# Fitting a nanobody to a NUDIX hydrolase

The surface this nanobody covers, on a NUDIX hydrolase from Eubacteriales, is a patchwork of strands, loops and a little helix. Aromatic rings and prolines offer places to pack, while acidic and basic side chains offer polar partners.

Target sequence: MNLRPRAAAVILNEHNELLVLRQKDPRTGFEWWTLPGGGMEPEESVIDTIVREVEEECHVRCRPIQLIYMSEYVDYAINTHHLGMFFLTTVDNIEDLEAGTDPEVVEQYIKECRFISEQELKSSGIPIFPPVFKEQFWEDLKTGFVGHEVYQRGQVETE

Starting nanobody: QVQLQESGGGLVQAGGSLRLSCAASERTSSLKIMGWFRQGPGKEREFAAAIIWSDGSTYYADSVKGRFTISRDNDKNTVYLQMNSLKPDDTAVYYCAAGRYFGGPGSLYEENFRYWGQGTQVTVSS

The predicted pose of the binder on its target:
């Protein structure tokens, strides 16, 4: 079983909307929201990974600030144990993410990187991974991540 | 050790409805996701629908979205698949499946479902 460390950015705009990517599995047609990020490359720190992936996926420079969640799951189809680290992250020139709306580019922009509100997320019928971002995240955001549960239990079972 | 028992299959005319049930012998702390796969004549088995046990979130293949509804009854350790507006292409053996992991998009691949029912035949006549 391969262990794959991953890192991702939790980026909010001034309206408390979360920066997400919409992805689709070509095998099943299944769609989901995920946060900008990806697998760590050799010789990268977790911070390096987040900065690289956010620039590649969303075309902005960011600064990870605080680890707020760790989650994990097993995918037997690829024999991989994923371990994800999620950092509260600030973005330089966040207006660049919001200003790129052109009718002809909107479809591409939606597929790559966009802000989503709590209400839209819950009503879309499209899941978000990791699942903590569906409900508990929004409560933790209100408290400023004070005393919250960093490790998301029940993502992996032993025995 | 978890056993799944399906019921509700049968023959139905196109445009009709069927409701499948799947009861789990034990569900509590070890199962995170339950769902349905189907295998039509000469086809590979494919994902149809799933439900996350803890929060009731549902997932559907594009081919069934809007026509099929998955639901649960926590007290009976049972999931249901309500199949409406059935088409001949829905003819398949329907398998109930359950998994102990749900944390990422690969969790819906059949390889990540450890427990399987025997299957129930659904035949939709034109």
């Amino acid at each position: 079983m391969n262990l794959r460390p991953r890192a991702a950015a939790v980026i909010l705009n001034e309206h408390n909307e979360l920066l997400v990517l919409r992805q689709k599995d070509p095998r099943t047609g299944f769609e989901w929201w995920t946060l900008p990020g990806g697998g760590m490359e050799p010789e990268e720190s977790v911070i390096d990974t987040i900065v690289r992936e956010v620039e590649e996926e969303c075309h902005v420079r960011c600064r990870p600030i605080q680890l707020i969640y760790m989650s994990e799951y097993v995918d037997y189809a690829i024999n991989t144990h994923h371990l994800g680290m999620f950092f509260l992250t600030t973005v330089d020139n966040i207006e660049d993410l919001e200003a790129g709306t052109d009718p002809e580019v909107v479809e591409q922009y939606i597929k790559e990187c966009r802000f989503i509100s709590e209400q839209e997320l819950k009503s879309s019928g499209i899941p978000i991974f990791p699942p903590v971002f569906k409900e508990q995240f929004w409560e933790d955001l209100k408290t400023g991540f004070v005393g919250h549960e960093v490790y998301q239990r029940g993502q992996v079972e032993t025995e | 050790q978890v056993q799944l028992q399906e019921s509700g299959g049968g023959l139905v005319q196109a445009g009709g409805s069927l409701r499948l049930s799947c009861a789990a012998s034990e569900r509590t702390s070890s199962l995170k996701i339950m769902g349905w796969f189907r295998q039509g004549p000469g086809k590979e088995r494919e994902f149809a629908a799933a439900i996350i046990w803890s929060d009731g979130s549902t997932y559907y293949a594009d081919s069934v979205k809007g026509r099929f509804t998955i639901s649960r009854d926590n007290d009976k350790n049972t999931v249901y698949l309500q199949m409406n507006s059935l088409k001949p292409d829905d003819t398949a053996v329907y398998y109930c499946a359950a998994g102990r992991y749900f944390g990422g998009p690969g969790s819906l691949y059949e390889e990540n479902f450890r427990y399987w029912g025997q299957g129930t035949q659904v035949t939709v006549s034109s």

Numbering runs sequentially along each chain, with no antibody scheme. All structures and binding changes here are computed, and none is measured in the lab.

The binder starts out leaning mostly on its CDR3 loop, with help from CDR2 and the framework. Each step makes several mutations in the binder and compares the result with the best design so far.

## 1. Is binding better after Y101S and G103V?

Prediction: better, yes. Both sites are in CDR3. Serine gives up the tyrosine's packing on target V156 and E157, along with a hydrogen bond to the E157 backbone. Valine, though, rests on target Y73 and Q155, which glycine only grazes, and framework D62 gains a backbone hydrogen bond to target T28. Nonpolar bulk beside an aromatic ring plausibly helps, but the mutations are not tested separately. Both carry forward.

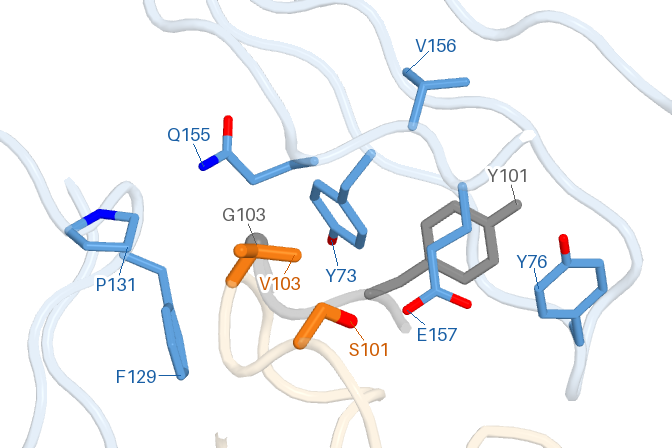
G103V and Y101S near target Y73, Q155 and E157, with old side chains gray, new ones orange and target residues blue. Here and below, any dashes link polar atoms that lie close in one sampled model; some don't hold up in repeat predictions, and the text doesn't count them.

## 2. What should we expect from G104P and Y109H?

Prediction: comparable binding. In CDR3, proline settles against target W32, Y73 and F129, where glycine makes little contact. Histidine keeps the tyrosine's packing on target A77 but loses its hydrogen bond to D25. The pose shifts, and gains and losses may cancel. Neither mutation is kept.

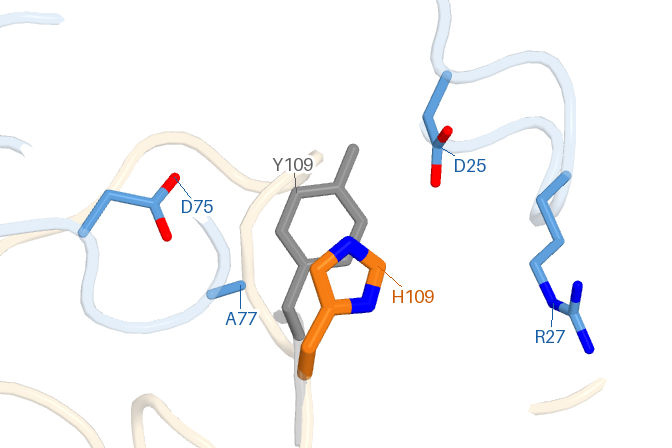
Y109H beside target D25, R27 and A77.

## 3. What happens to affinity with R100K, V103G and G104F?

Prediction: affinity falls. K100, in CDR3, is as marginal a contact as the arginine. F104 reaches target W32, Y73 and F129, but G103 surrenders the valine's packing on Y73 and Q155. The binder shifts, and its E111 leaves target Y76. The new ring apparently cannot make up for these losses.

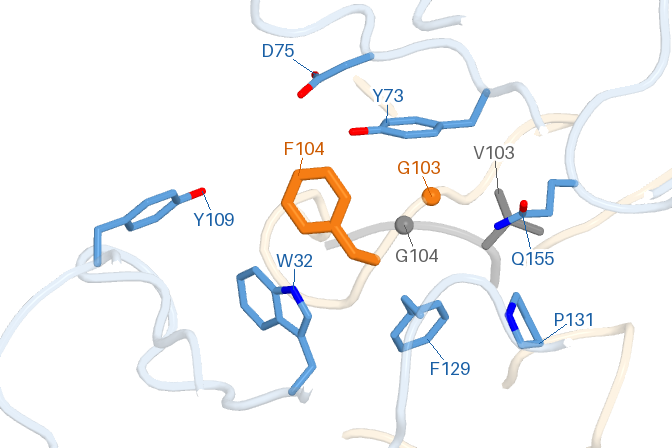
V103G and G104F among target W32, Y73 and F129.

## 4. Do G104R and Y109E give better affinity?

Prediction: no, far poorer affinity. No reliable pose emerges, so any explanation rests on the old contacts. Arginine may be awkward beside the target's aromatic Y73 and F129, and glutamate could repel target D25, the tyrosine's hydrogen-bond partner.

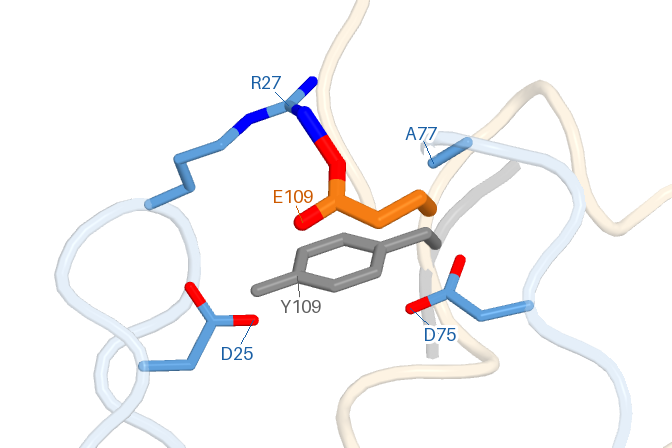
Y109E near target D25, R27 and A77.

## 5. Would the V103G, G104F and Y109N variant lose grip?

Prediction: yes, its grip would loosen sharply. The model cannot place this binder with confidence. Step 3 makes the same changes at 103 and 104 with less damage, which casts suspicion on Y109N: asparagine may be too short to reach target D25 and A77. That step also includes R100K, so the comparison is imperfect.

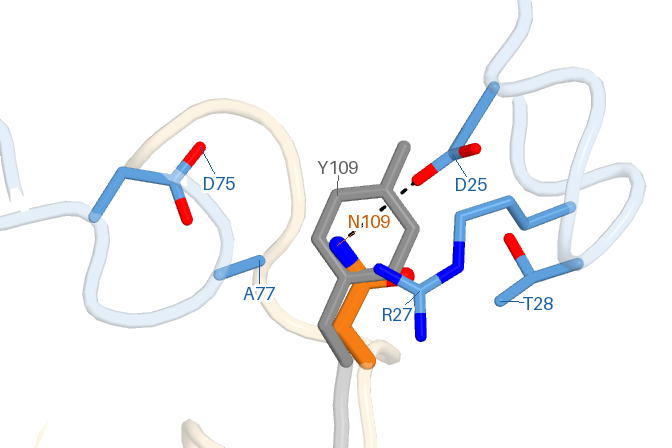
Y109N near target D25, T28 and A77.

## 6. Is binding better after R100K, V103P and G106R?

Prediction: yes, it is better. G106 in CDR3 only brushes target D75, whereas arginine forms a salt bridge with it and lies along D75, A77 and I78. That charge pairing is an appealing explanation, though it is not isolated. P103 keeps the valine's contact with target Y73 and may stiffen the loop, while K100 now packs on target E157. All three carry forward.

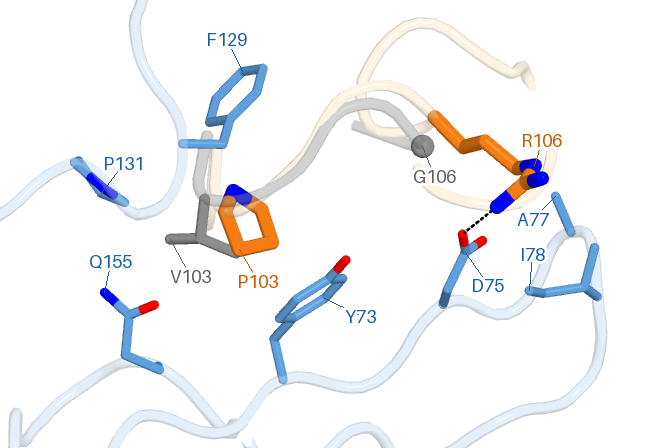
V103P and G106R with target Y73, D75, A77 and I78.

## 7. What should we expect from Y59K, L108F, E111S and N112Y?

Prediction: severely impaired binding, with no dependable pose. Before mutation, CDR2's Y59 and CDR3's L108 both press on target F30, with Y59 also on P127. E111 lies against target Y76 and A77, and N112 hydrogen-bonds to D75 and the Y76 backbone. Disturbing both patches at once may be too much.

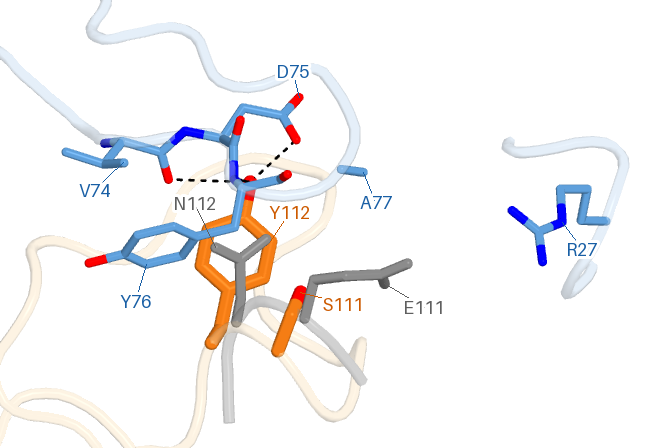
N112Y and E111S beside target D75, Y76 and A77.

## 8. What happens to affinity with D55S, S57D, S101L and R114D?

Prediction: affinity rises. In CDR2, the salt bridge to target K134 passes from position 55 to 57, where the aspartate may be better placed. In CDR3, L101 lightly touches target G154 through E157, while R114D gives up a salt bridge to E157. These contacts do not clearly explain the gain. All four mutations carry forward.

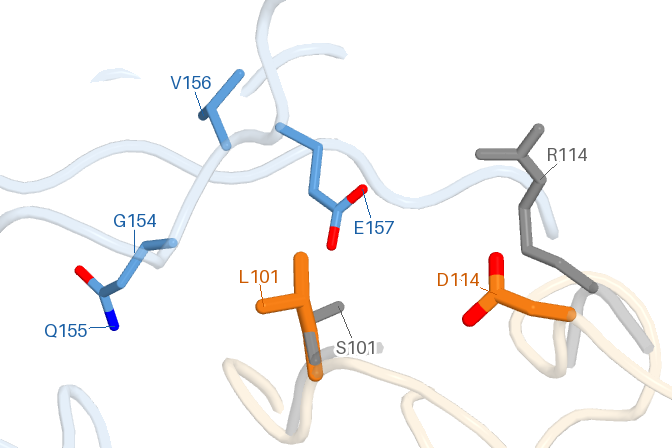
S101L and R114D near target G154, Q155, V156 and E157.

## 9. Do P105L, R106K and Y109E give better affinity?

Prediction: no, much poorer affinity, and the pose is uncertain. P105 normally sits on target W32 and F129, where leucine may fit differently. Lysine keeps the charge of R106 but may not reproduce its bridge to target D75. Glutamate again puts an acid near target D25, replacing a ring that also covers R27, T28 and A77.

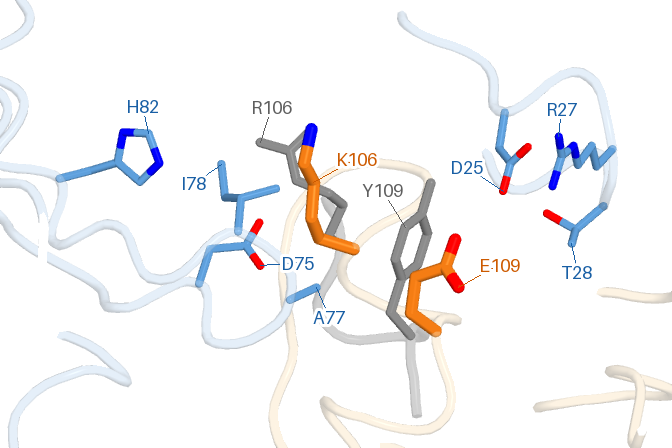
R106K and Y109E near target D25, R27, D75 and I78.

## 10. Would the F102K, R106A and N112V variant lose grip?

Prediction: yes, its grip would loosen greatly. No trustworthy complex appears. Lysine puts a charge where CDR3's F102 meets the nonpolar target residues F30, P127 and F129. Alanine and valine cannot make the polar side-chain bonds that R106 and N112 form with target D75. Any of these could contribute.

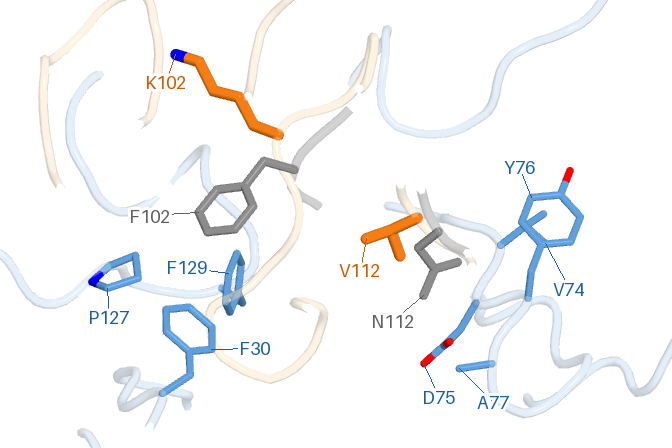
F102K and N112V, overlaid on the earlier pose, near target F30, D75 and F129.

## 11. Is binding better after Y59W, G104A and Y109N?

Prediction: no, it is far worse, with no settled pose. Tryptophan may crowd the tyrosine's spot on target F30 and P127, and alanine adds a methyl near target Y73 and F129. As in step 5, asparagine replaces the broad ring of Y109, a recurring suspect.

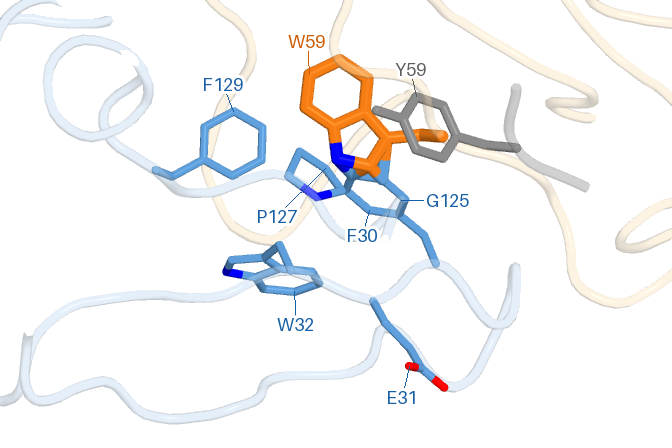
Y59W beside target F30, P127 and F129.

## 12. What should we expect from D57N, L101S and P103G?

Prediction: strongly impaired binding. Neutral asparagine loses the salt bridge to target K134, and glycine loses the proline's packing on target Y73. S101 finds the backbone of target V74, but the pose shifts, pulling binder Y59 off target F30 and binder D62 from target K24. The new contacts seem a poor trade.

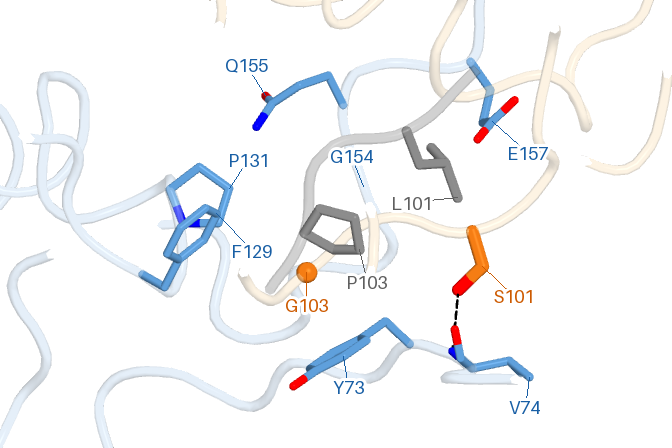
P103G and L101S near target Y73, V74 and Q155.

## 13. What happens to affinity with L101S, P103G and R106G?

Prediction: affinity falls steeply. S101 hydrogen-bonds to the backbone of target Q155, but the glycines give up packing on target Y73 and I78 and the salt bridge to D75. Binder F102 also slips off target F30 and P127. Extra glycines may leave CDR3 too flexible as well as short of contacts.

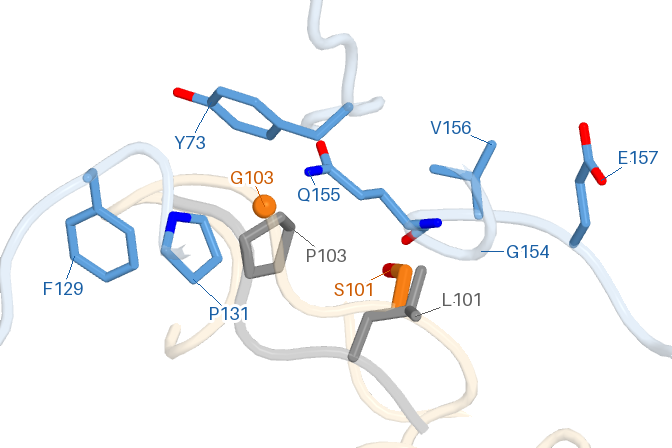
P103G and L101S near target Y73, F129 and Q155.

## 14. Do P103Q and G104D give better affinity?

Prediction: no, far poorer affinity. Q103 still lies against target Y73, while D104 now presses on W32 and F129. Placing a charge against those rings is probably costly. The pose shifts too, separating binder D57 from target K134 and binder Y59 from target P127.

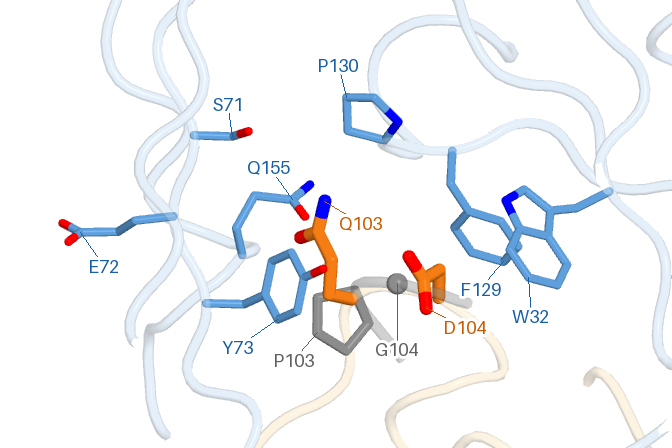
P103Q and G104D among target W32, Y73 and F129.

## 15. Would the P103V, G104I and Y109R variant lose grip?

Prediction: yes, its grip would loosen drastically, and no convincing pose is found. Valine at 103 serves well in step 1, so suspicion falls more on its companions. Branched isoleucine may fit poorly beside target Y73 and F129. Arginine could pair with target D25, but might be repelled by R27.

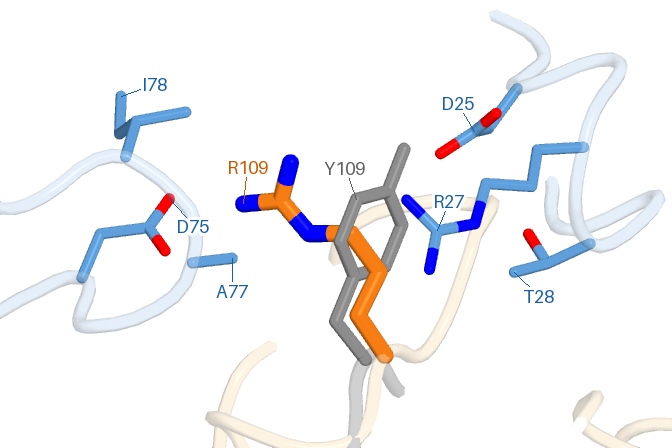
Y109R, overlaid on the earlier pose, near target D25, R27 and A77.

## 16. Is binding better after F102Y and Y109N?

Prediction: no, it is much worse, and the binder cannot be placed reliably. Y102 adds a hydroxyl where phenylalanine meets the nonpolar F30, P127 and F129 of the target. N109 again removes the ring covering target D25, R27, T28 and A77. Their effects cannot be separated.

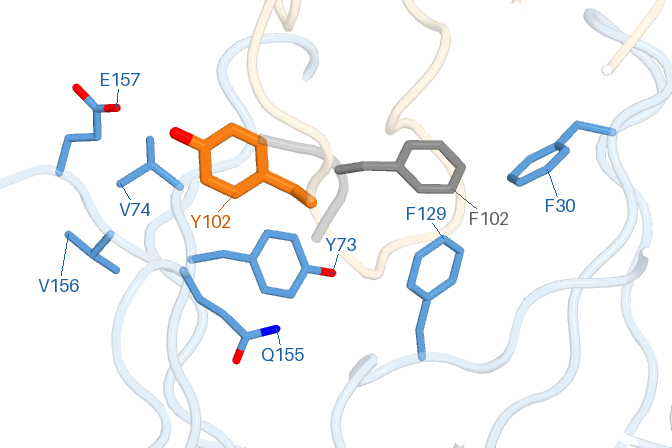
F102Y, overlaid on the earlier pose, near target F30, Y73 and F129.

## 17. What should we expect from F102Y, E111P and N112Q?

Prediction: impaired binding, in a different pose. Y102 leaves the patch around target F129 for I78, and P111 moves from target Y76 and A77 to F30, W32 and F129. Q112 holds no steady contact, losing the asparagine's hydrogen bonds to target D75 and Y76. Those bonds may help set the original orientation.

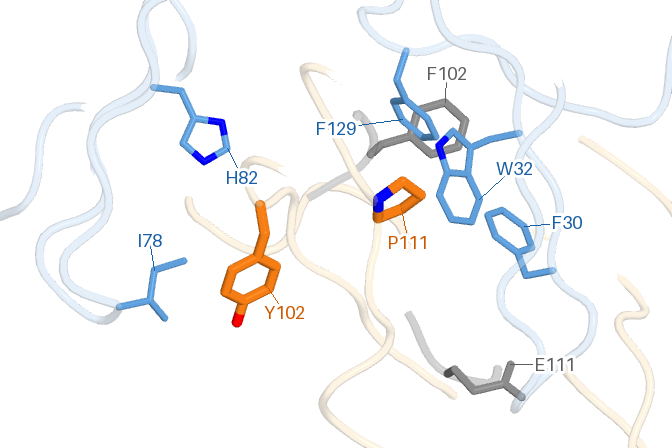
E111P and F102Y near target F30, W32, I78 and F129, with the old binder overlaid on the new pose.

## What this target wants

The best design overall comes from step 8. Relative to the start it carries D55S, S57D, R100K, Y101L, G103P, G106R and R114D, and it is predicted to bind far better, with a confidently modelled interface.

Final sequence: QVQLQESGGGLVQAGGSLRLSCAASERTSSLKIMGWFRQGPGKEREFAAAIIWSSGDTYYADSVKGRFTISRDNDKNTVYLQMNSLKPDDTAVYYCAAGKLFPGPRSLYEENFDYWGQGTQVTVSS

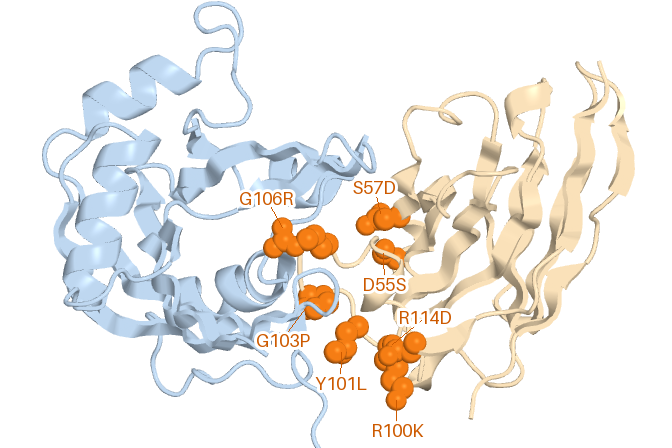
The final complex, with the target pale blue, the binder pale orange and side chains that differ from the start as orange spheres.

The predictions favor a nonpolar center. Binder Y59, F102, P105 and L108 together cover target F30, W32, P127 and F129, while a compact proline or valine at 103 rests on target Y73.

Around it, they favor matched polar partners: binder R106 and N112 for target D75, an acid at 57 for K134, and D62 for K24. Binder E111 lies on target Y76 and A77, and framework F47 on T28. Position 109 appears to want a ring near target D25, with tyrosine retained and histidine tolerated alongside G104P.

The predictions disfavor glutamate, asparagine or arginine at 109, a return to glycine at 103, and replacing F102, R106 or N112. At 104, only proline appears in a variant that keeps pace with glycine. Because every step combines mutations, these preferences remain inferences about individual positions.